# Fitting an antibody Fv to the KH-like domain of Der

How can one binding surface satisfy charged groups, polar amides and greasy side chains that lie close together? That is the problem posed by this largely helical site on the KH-like domain of the GTPase Der from Prochlorococcus marinus subsp. pastoris. All structures and binding changes described here are computed, not measured.

Target sequence: RRVTTSVVNEVLKEALGWKSPPTKRSGKQGRLYYGTQVKNQPPTFTLFVNDPKLFGITYRRYIEKQIRLNLGFEGSPIILLWRGKQ

Starting Fv: VH: QVQLVQSGAEVKKPGASVKVSCKASGYIFAVFYINWMRQAPGQGLEWMGWIDPLYGTTKYADKFQGRVTFTLDTSISTAYMELSRLRSDDTAVYYCARLVGAYMLLYYWGQGTLVTVSS VL: DVVMTQSPLSLPVTLGQPASISCRSSQSLLASDGDTYLHWYLQKPGQSPQLLIYKVSNRASGVPDRFSGSGSGTDFTLKISRVEAEDVGVYYCMQGRGFTFTFGQGTKLEIK

Predicted structure:
């Protein structure tokens, strides 16, 4: 099943508001700019961030959970691709 | 700003049905679950179930299974709760609330709808 | 089903004095993600419930720091360090684990 980019970003915006991405000791914080669904089978989402290395496994699982819950992919495999700028 | 506005108070006789509306604004209606709760006079809050506006799937609390139905009109961003075969102990204020999936929070609540069931 | 039990159910308090409300769940509220899905709500007279504390100890936006939450597993406490007139209402704990929601019976806080 495919969901629109606006729906994906409504989920991401609320998720970011309740749990901010972690900040490294250098003071550099992860920033998630937007996401979009790029494939249907399996459902695949590209998440555009400043630096994928700033997003640890705990935060990535949090985002995945919000996508599964709110976009109707509970119990289904989904793929998240974390892409940085450059 | 997220807002949930419910329909007005209703008076019903035993055996009838009631349908309460919950109109959402300030966000994309299809994205987030709507939960329904009720609160009898002087009593605590009781969860009735949820509906996923994206796919129309529902979960009903066991106590209400078979008597409650959640529906949607997505064209007007509105969720509905219908309770059938009303009894006097169904007298309560009924609330809708929108789920925040972070930590499973019922954060945004409607103003409540009083349903009175009397002969 | 997870049963949530609050005590006391009625809590008269003198203005300016502390208040404490206990909540116990029939099952652990610790989820596999390491978070404990226990939340507190306040329902002021004539109003809808409002979120007060989420995830045991985190104050919701705009909640004064005289409110604090603590606990783990199955035993939780909400404390008000100095009760003010605006704190009158019914306090509920709620569990959100398992995608079904259960409220405690409520604690009615009143000023003596």
């Amino acid at each position: 099943r495919r969901v629109t980019t606006s729906v994906v970003n409504e989920v991401l915006k609320e998720a970011l508001g309740w749990k901010s991405p972690p900040t490294k000791r250098s003071g550099k914080q992860g920033r998630l700019y937007y996401g979009t669904q790029v494939k249907n089978q399996p459902p695949t989402f590209t998440l555009f961030v400043n630096d994928p290395k700033l997003f640890g496994i705990t935060y990535r699982r949090y985002i995945e959970k919000q996508i599964r819950l709110n976009l109707g992919f509970e119990g289904s495999p989904i793929i998240l691709l974390w892409r940085g700028k450059q | 700003q997220v807002q949930l506005v419910q329909s007005g108070a209703e008076v019903k006789k035993p055996g009838a049905s009631v349908k309460v509306s919950c109109k959402a604004s300030g966000y994309i209606f299809a994205v987030f679950y709507i939960n329904w709760m009720r609160q009898a006079p002087g009593q605590g809050l009781e969860w009735m179930g949820w509906i996923d506006p994206l796919y129309g799937t529902t979960k009903y609390a066991d106590k209400f299974q078979g008597r409650v139905t959640f529906t949607l009109d997505t064209s007007i961003s509105t969720a509905y709760m219908e309770l059938s075969r009303l009894r006097s102990d169904d007298t309560a204020v009924y609330y809708c609330a929108r789920l925040v999936g972070a930590y499973m929070l019922l954060y945004y609540w409607g103003q409540g709808t009083l349903v009175t069931v009397s002969s | 089903d997870v049963v949530m039990t609050q005590s006391p159910l009625s809590l008269p308090v003198t203005l300016g004095q502390p208040a404490s409300i206990s909540c116990r769940s029939s099952q652990s509220l610790l989820a596999s993600d390491g978070d404990t899905y226990l939340h507190w709500y306040l329902q002021k007279p004539g109003q809808s419930p409002q979120l007060l504390i989420y995830k045991v100890s985190n104050r919701a936006s705009g909640v004064p720091d005289r409110f604090s939450g603590s606990g783990s597993g199955t035993d939780f406490t909400l404390k008000i360090s100095r009760v003010e007139a605006e704190d009158v209402g019914v306090y509920y704990c709620m569990q959100g684990r398992g995608f079904t929601f259960t409220f405690g019976q409520g604690t009615k806080l009143e000023i003596k």

Binder residues are marked HC (heavy chain) or LC (light chain), and unmarked residues belong to the target. Numbering is sequential along each chain. Each candidate is compared with the parent sequence, the best design so far.

## HC Y103->F

Q: Could HC Y103->F strengthen binding to the target?

A: No, predicted binding falls, and the mutation is dropped. In CDR-H3, tyrosine only grazes W18 and K19, whereas phenylalanine rests against W18. Neighbouring HC A102 loses its packing with W18 and Y62, which may outweigh gains elsewhere.

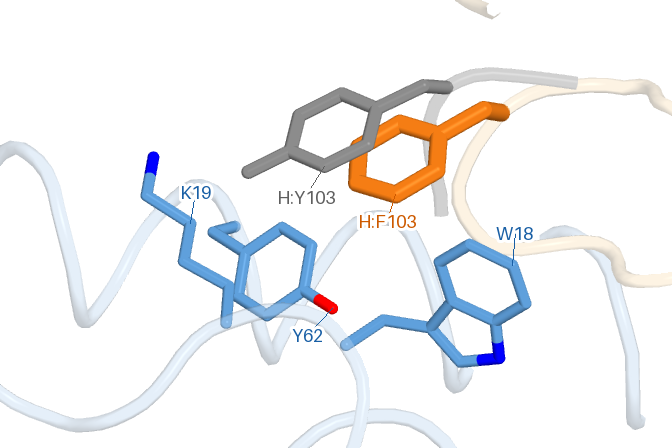
HC Y103->F near W18, K19 and Y62, with the old side chain gray, the new one orange and target residues blue. The close-ups each come from a single predicted structure, whose polar contacts are dashed; the text follows the consensus of the predictions, so the two can differ.

## HC V31->L

Q: Consider HC V31->L. Does it raise, lower or preserve binding?

A: It preserves predicted binding, so valine stays. Both side chains lie against V7 and E10 from CDR-H1, and leucine's extra carbon finds no new partner.

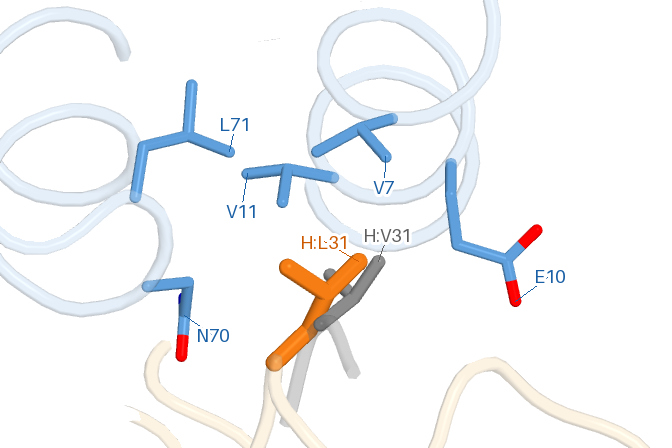
HC V31->L near target V7, E10 and V11.

## HC A102->S

Q: Following HC A102->S, how does the candidate compare with the parent sequence?

A: It is predicted to bind worse and is set aside. This CDR-H3 position keeps its Y62 contact and backbone hydrogen bond to Q66. Serine adds a side-chain bond to Q66 but loses contact with W18, as does HC L105. Here the new bond may not repay the lost packing.

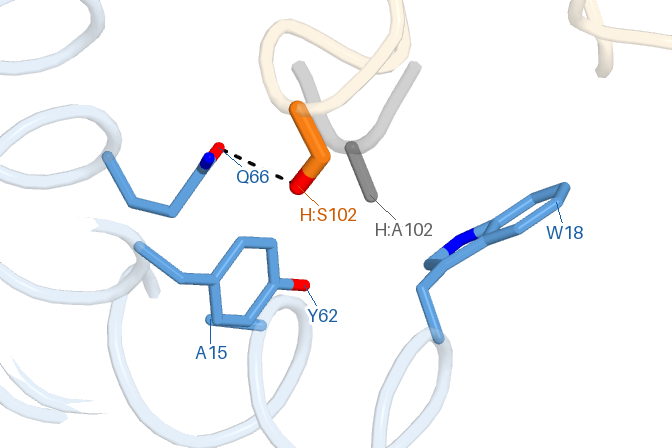
HC A102->S near target W18, Y62 and Q66.

## HC V100->K

Q: Does HC V100->K make the complex less stable?

A: Yes, the modelled association is far weaker, and valine stays. In CDR-H3, valine nestles against E14 and W18. The lysine candidate cannot be placed reliably, so its contacts are unknown. A long, charged chain may fit this spot poorly despite the nearby glutamate.

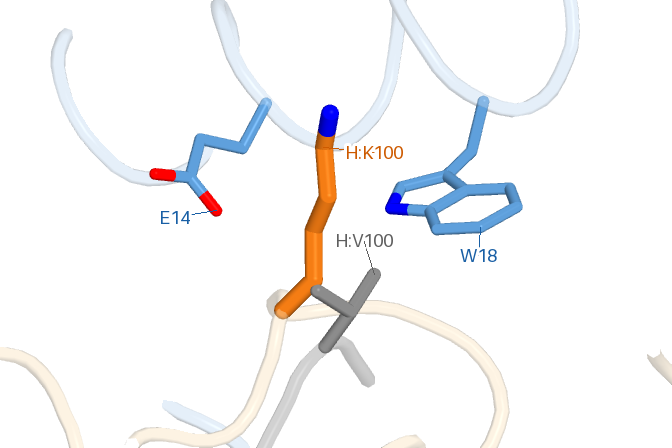
HC V100->K near target E14 and W18.

## HC L105->V

Q: Could HC L105->V boost affinity?

A: No, expected affinity drops, so leucine remains. Both residues touch W18 from CDR-H3. HC Y103 gains contact with W18, while HC Y33 stops packing against L69. The shorter, beta-branched valine may shift the loop, but the contacts give no clear cause.

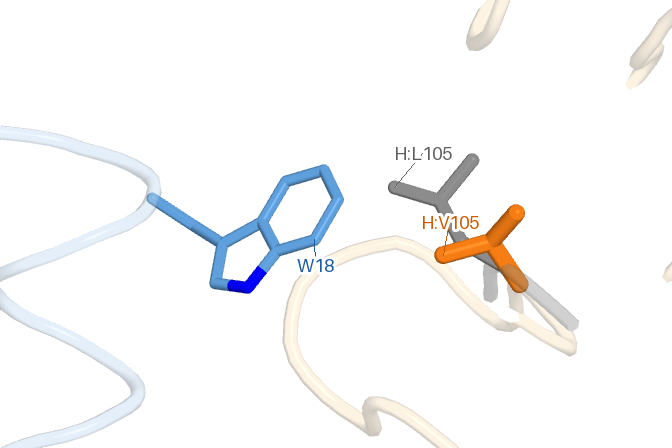
HC L105->V beside target W18.

## HC Y33->R

Q: Consider HC Y33->R. Does binding rise, fall or hold?

A: Predicted binding rises slightly, and this candidate becomes the parent sequence. The CDR-H1 tyrosine leans on L69 and hydrogen-bonds to its backbone, while arginine has no persistent target partner at this stage. The benefit may be indirect: HC Y103 settles against W18, and LC D35 forms a salt bridge with K65.

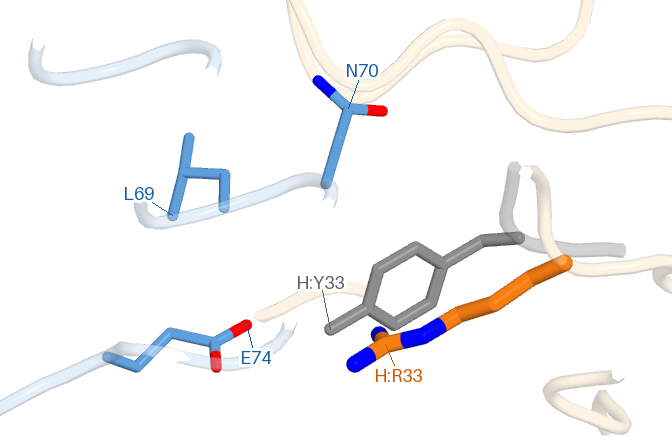
HC Y33->R near target L69, N70 and E74.

## HC D52->L

Q: After HC D52->L, how does binding compare with that of the parent sequence?

A: Computed binding is better, and the mutation is carried forward. The CDR-H2 aspartate makes no lasting target contact, and leucine only brushes N70. However, HC R33 now hydrogen-bonds to the L69 backbone, and LC F99 meets E74. Removing the negative charge may free that arginine or lower the cost of shedding water.

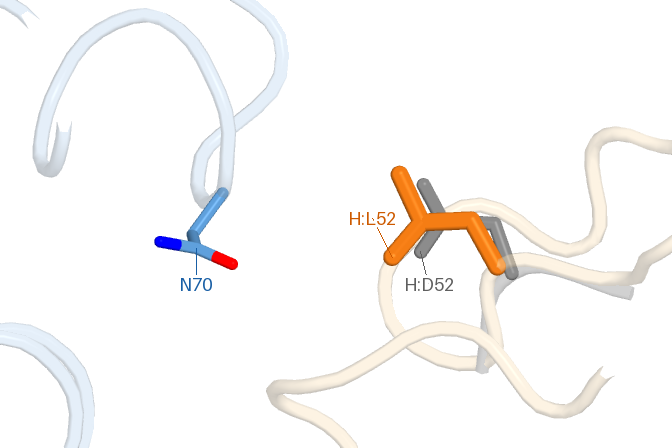
HC D52->L beside target N70.

## HC G101->T

Q: Does HC G101->T destabilize the association?

A: No, it is predicted to be slightly more stable, and threonine joins the parent sequence. Glycine in CDR-H3 merely skims E14, Q66, L69 and N70. Threonine hydrogen-bonds to Q66 and N70 and sits against L69 and N70. Its hydroxyl and methyl groups seem well matched to this mixture of amides and hydrocarbon.

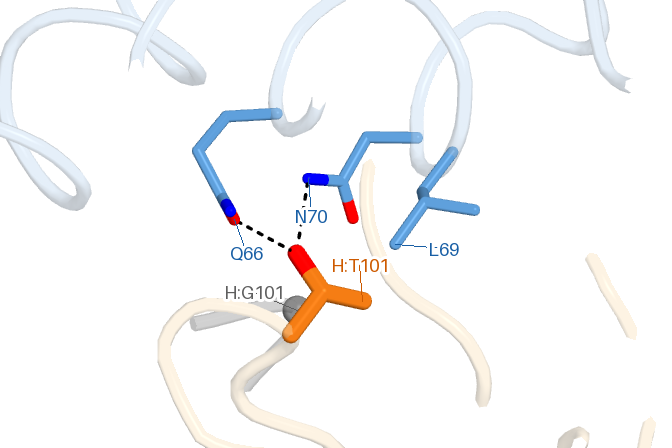
HC G101->T near target Q66, L69 and N70.

## HC V100->M

Q: Could HC V100->M tighten binding?

A: No, modelled binding weakens, and valine is retained. Methionine still reaches E14 and W18, but HC F32 loses V11 and HC T101 loses L69. Together with the lysine result, this suggests that long side chains fit poorly here, even when uncharged.

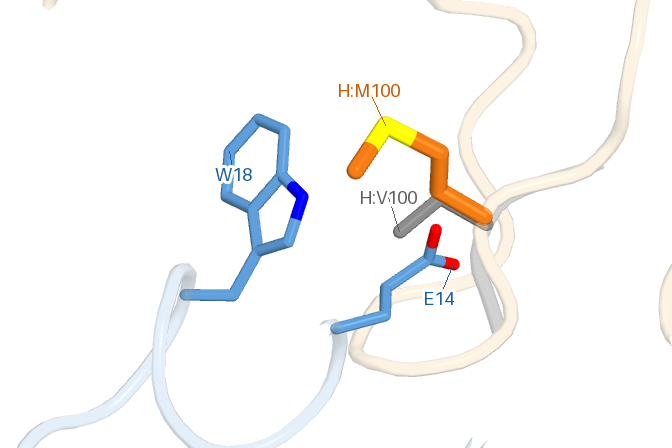
HC V100->M near target E14 and W18.

## HC R98->L

Q: Take HC R98->L. Does it raise, lower or preserve affinity?

A: It lowers predicted affinity and is discarded. Arginine at the base of CDR-H3 forms a salt bridge with E14, whereas leucine has no charge and no stable target contact. The HC I28 backbone bond to E10 also disappears, as does HC F32 packing with E10 and V11. Losing the charge pair probably unsettles the surrounding patch.

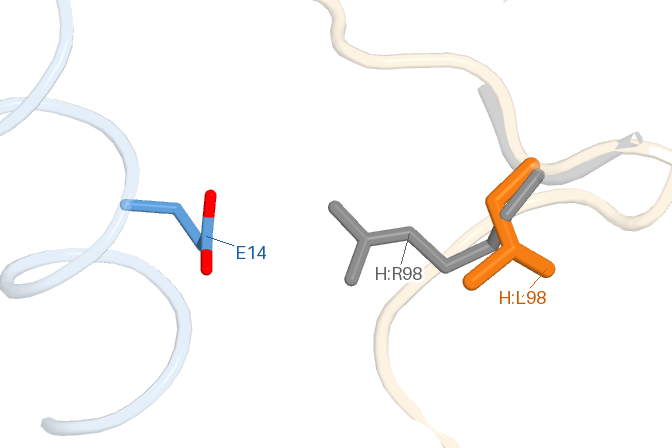
HC R98->L beside target E14.

## HC F32->M

Q: With HC F32->M, how does the candidate fare against the parent sequence?

A: It is expected to bind worse, so phenylalanine stays. The CDR-H1 ring spans E10, V11, E14 and N70, while methionine keeps only E14. Nearby HC I28 and HC V31 gain some packing, but apparently too little to replace a broad, rigid ring.

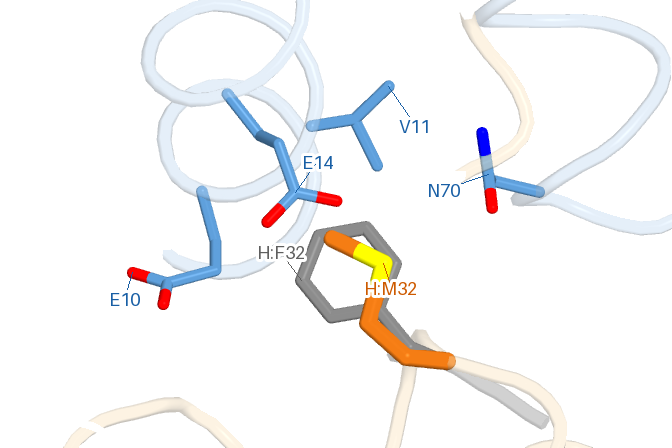
HC F32->M among target E10, V11, E14 and N70.

## HC Y107->G

Q: Does HC Y107->G loosen the complex?

A: Yes, predicted stability slips slightly, and tyrosine is kept. Glycine removes this CDR-H3 contact with W18, and the bond from HC T101 to Q66 also goes. Lost packing and a more flexible loop could both contribute.

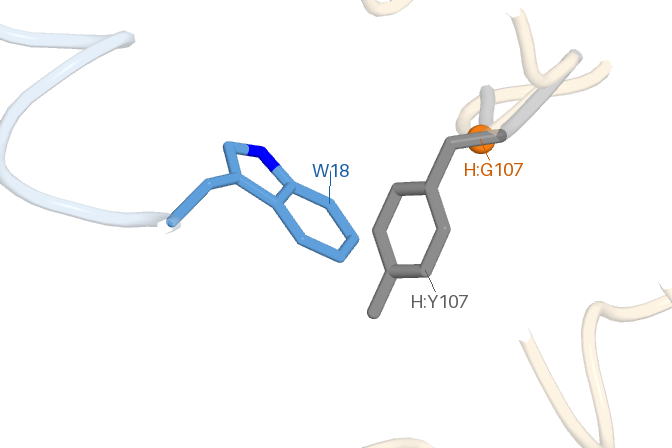
HC Y107->G beside target W18.

## HC Y103->M

Q: Could HC Y103->M improve binding?

A: No, computed binding stays about level, and the parent sequence stands. Methionine lies against W18 as tyrosine now does. LC L51 gains a W18 contact, perhaps offsetting losses that include a salt bridge the parent sequence makes between HC R33 and E74. An aromatic ring seems dispensable here.

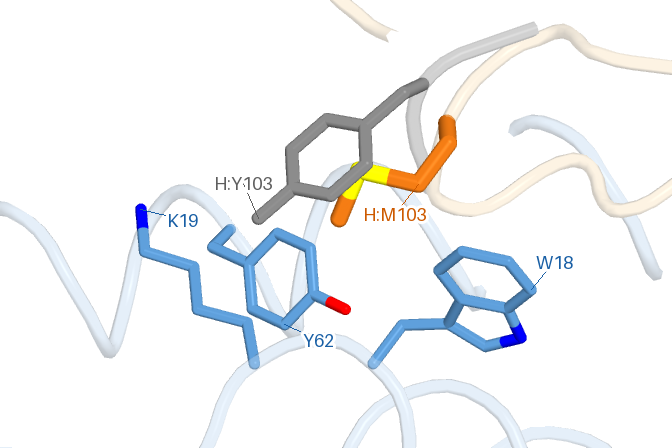
HC Y103->M near target W18, K19 and Y62.

## HC R98->K

Q: Consider HC R98->K. Is binding raised, lowered or preserved?

A: It is preserved in the prediction, so arginine stays. Lysine maintains the salt bridge with E14. Set beside the leucine result, this suggests that positive charge matters more than arginine's particular shape.

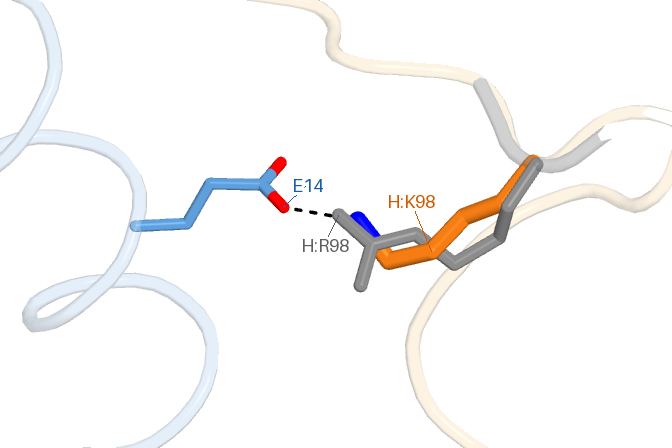
HC R98->K beside target E14.

## HC A102->S in the updated parent sequence

Q: Following HC A102->S in this newer background, how does the candidate compare?

A: It is predicted to bind comparably, and alanine remains. This time serine keeps the packing with both W18 and Y62, retains the backbone bond to Q66 and adds a hydrogen bond to Y62. LC D33 and LC Y37 lose their links to K65, possibly cancelling any gain. The cost of this mutation appears to depend on its surroundings.

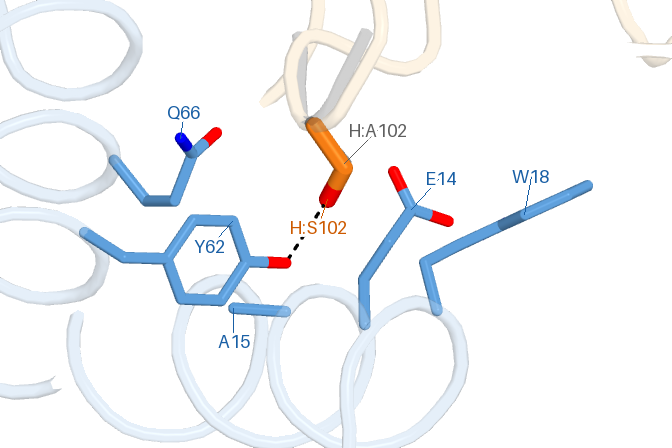
HC A102->S near target E14, W18, Y62 and Q66.

## HC Y107->L

Q: Does HC Y107->L make the association less stable?

A: No, modelled stability is about the same, and the parent sequence is unchanged. Leucine takes over tyrosine's contact with W18. Given the small penalty for glycine, hydrophobic bulk appears useful here, with or without a ring.

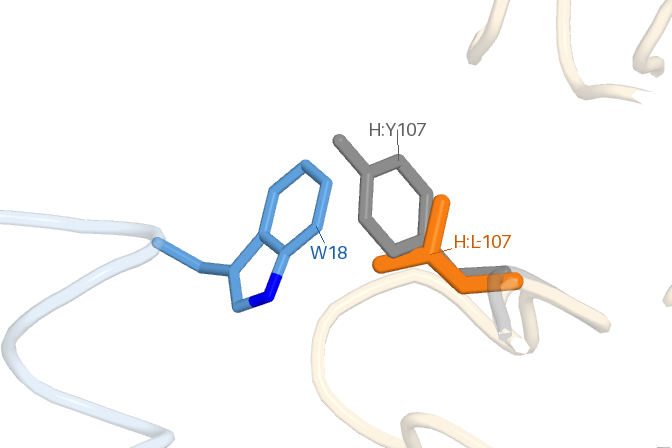
HC Y107->L beside target W18.

## The best design and what the target favors

The best design carries HC Y33->R + HC D52->L + HC G101->T. It is predicted to bind far better than the start, and its interface is modelled with confidence.

Final Fv: VH: QVQLVQSGAEVKKPGASVKVSCKASGYIFAVFRINWMRQAPGQGLEWMGWILPLYGTTKYADKFQGRVTFTLDTSISTAYMELSRLRSDDTAVYYCARLVTAYMLLYYWGQGTLVTVSS VL: DVVMTQSPLSLPVTLGQPASISCRSSQSLLASDGDTYLHWYLQKPGQSPQLLIYKVSNRASGVPDRFSGSGSGTDFTLKISRVEAEDVGVYYCMQGRGFTFTFGQGTKLEIK

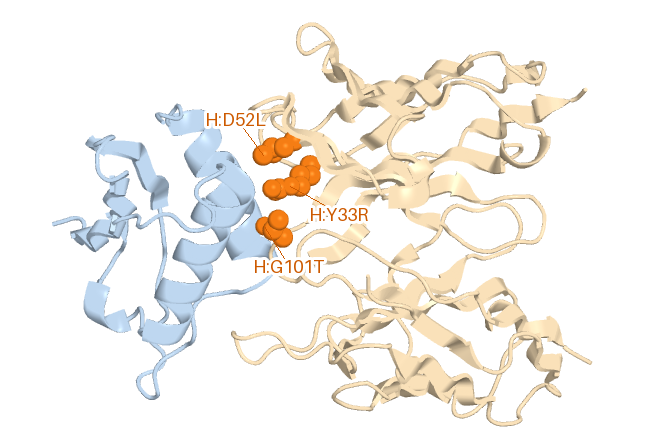
The whole final complex, with the target pale blue, the binder pale orange and the mutated side chains as orange spheres.

Along the helix bearing E10 and E14, the predictions favor a broad ring at HC 32, a positive charge at HC 98 and compact valine at HC 100, with either valine or leucine at HC 31. Around W18 they favor hydrophobic cover: leucine at HC 105, tyrosine or leucine at HC 107, and tyrosine or methionine at HC 103. Alanine is the safer choice at HC 102.

Near Q66, L69 and N70, they favor a small hydrogen-bonding threonine at HC 101 and leucine over aspartate at HC 52. Arginine suits HC 33, where in the final design it reaches both the L69 backbone and E74. HC L54 and HC Y55 cover L71, and LC D33 and LC Y37 engage K65, though no candidate tests those positions.

The predictions argue most strongly against lysine at HC 100. They also disfavor methionine at HC 100 or HC 32, an uncharged leucine at HC 98, phenylalanine at HC 103, valine at HC 105 and, more mildly, removing the side chain at HC 107.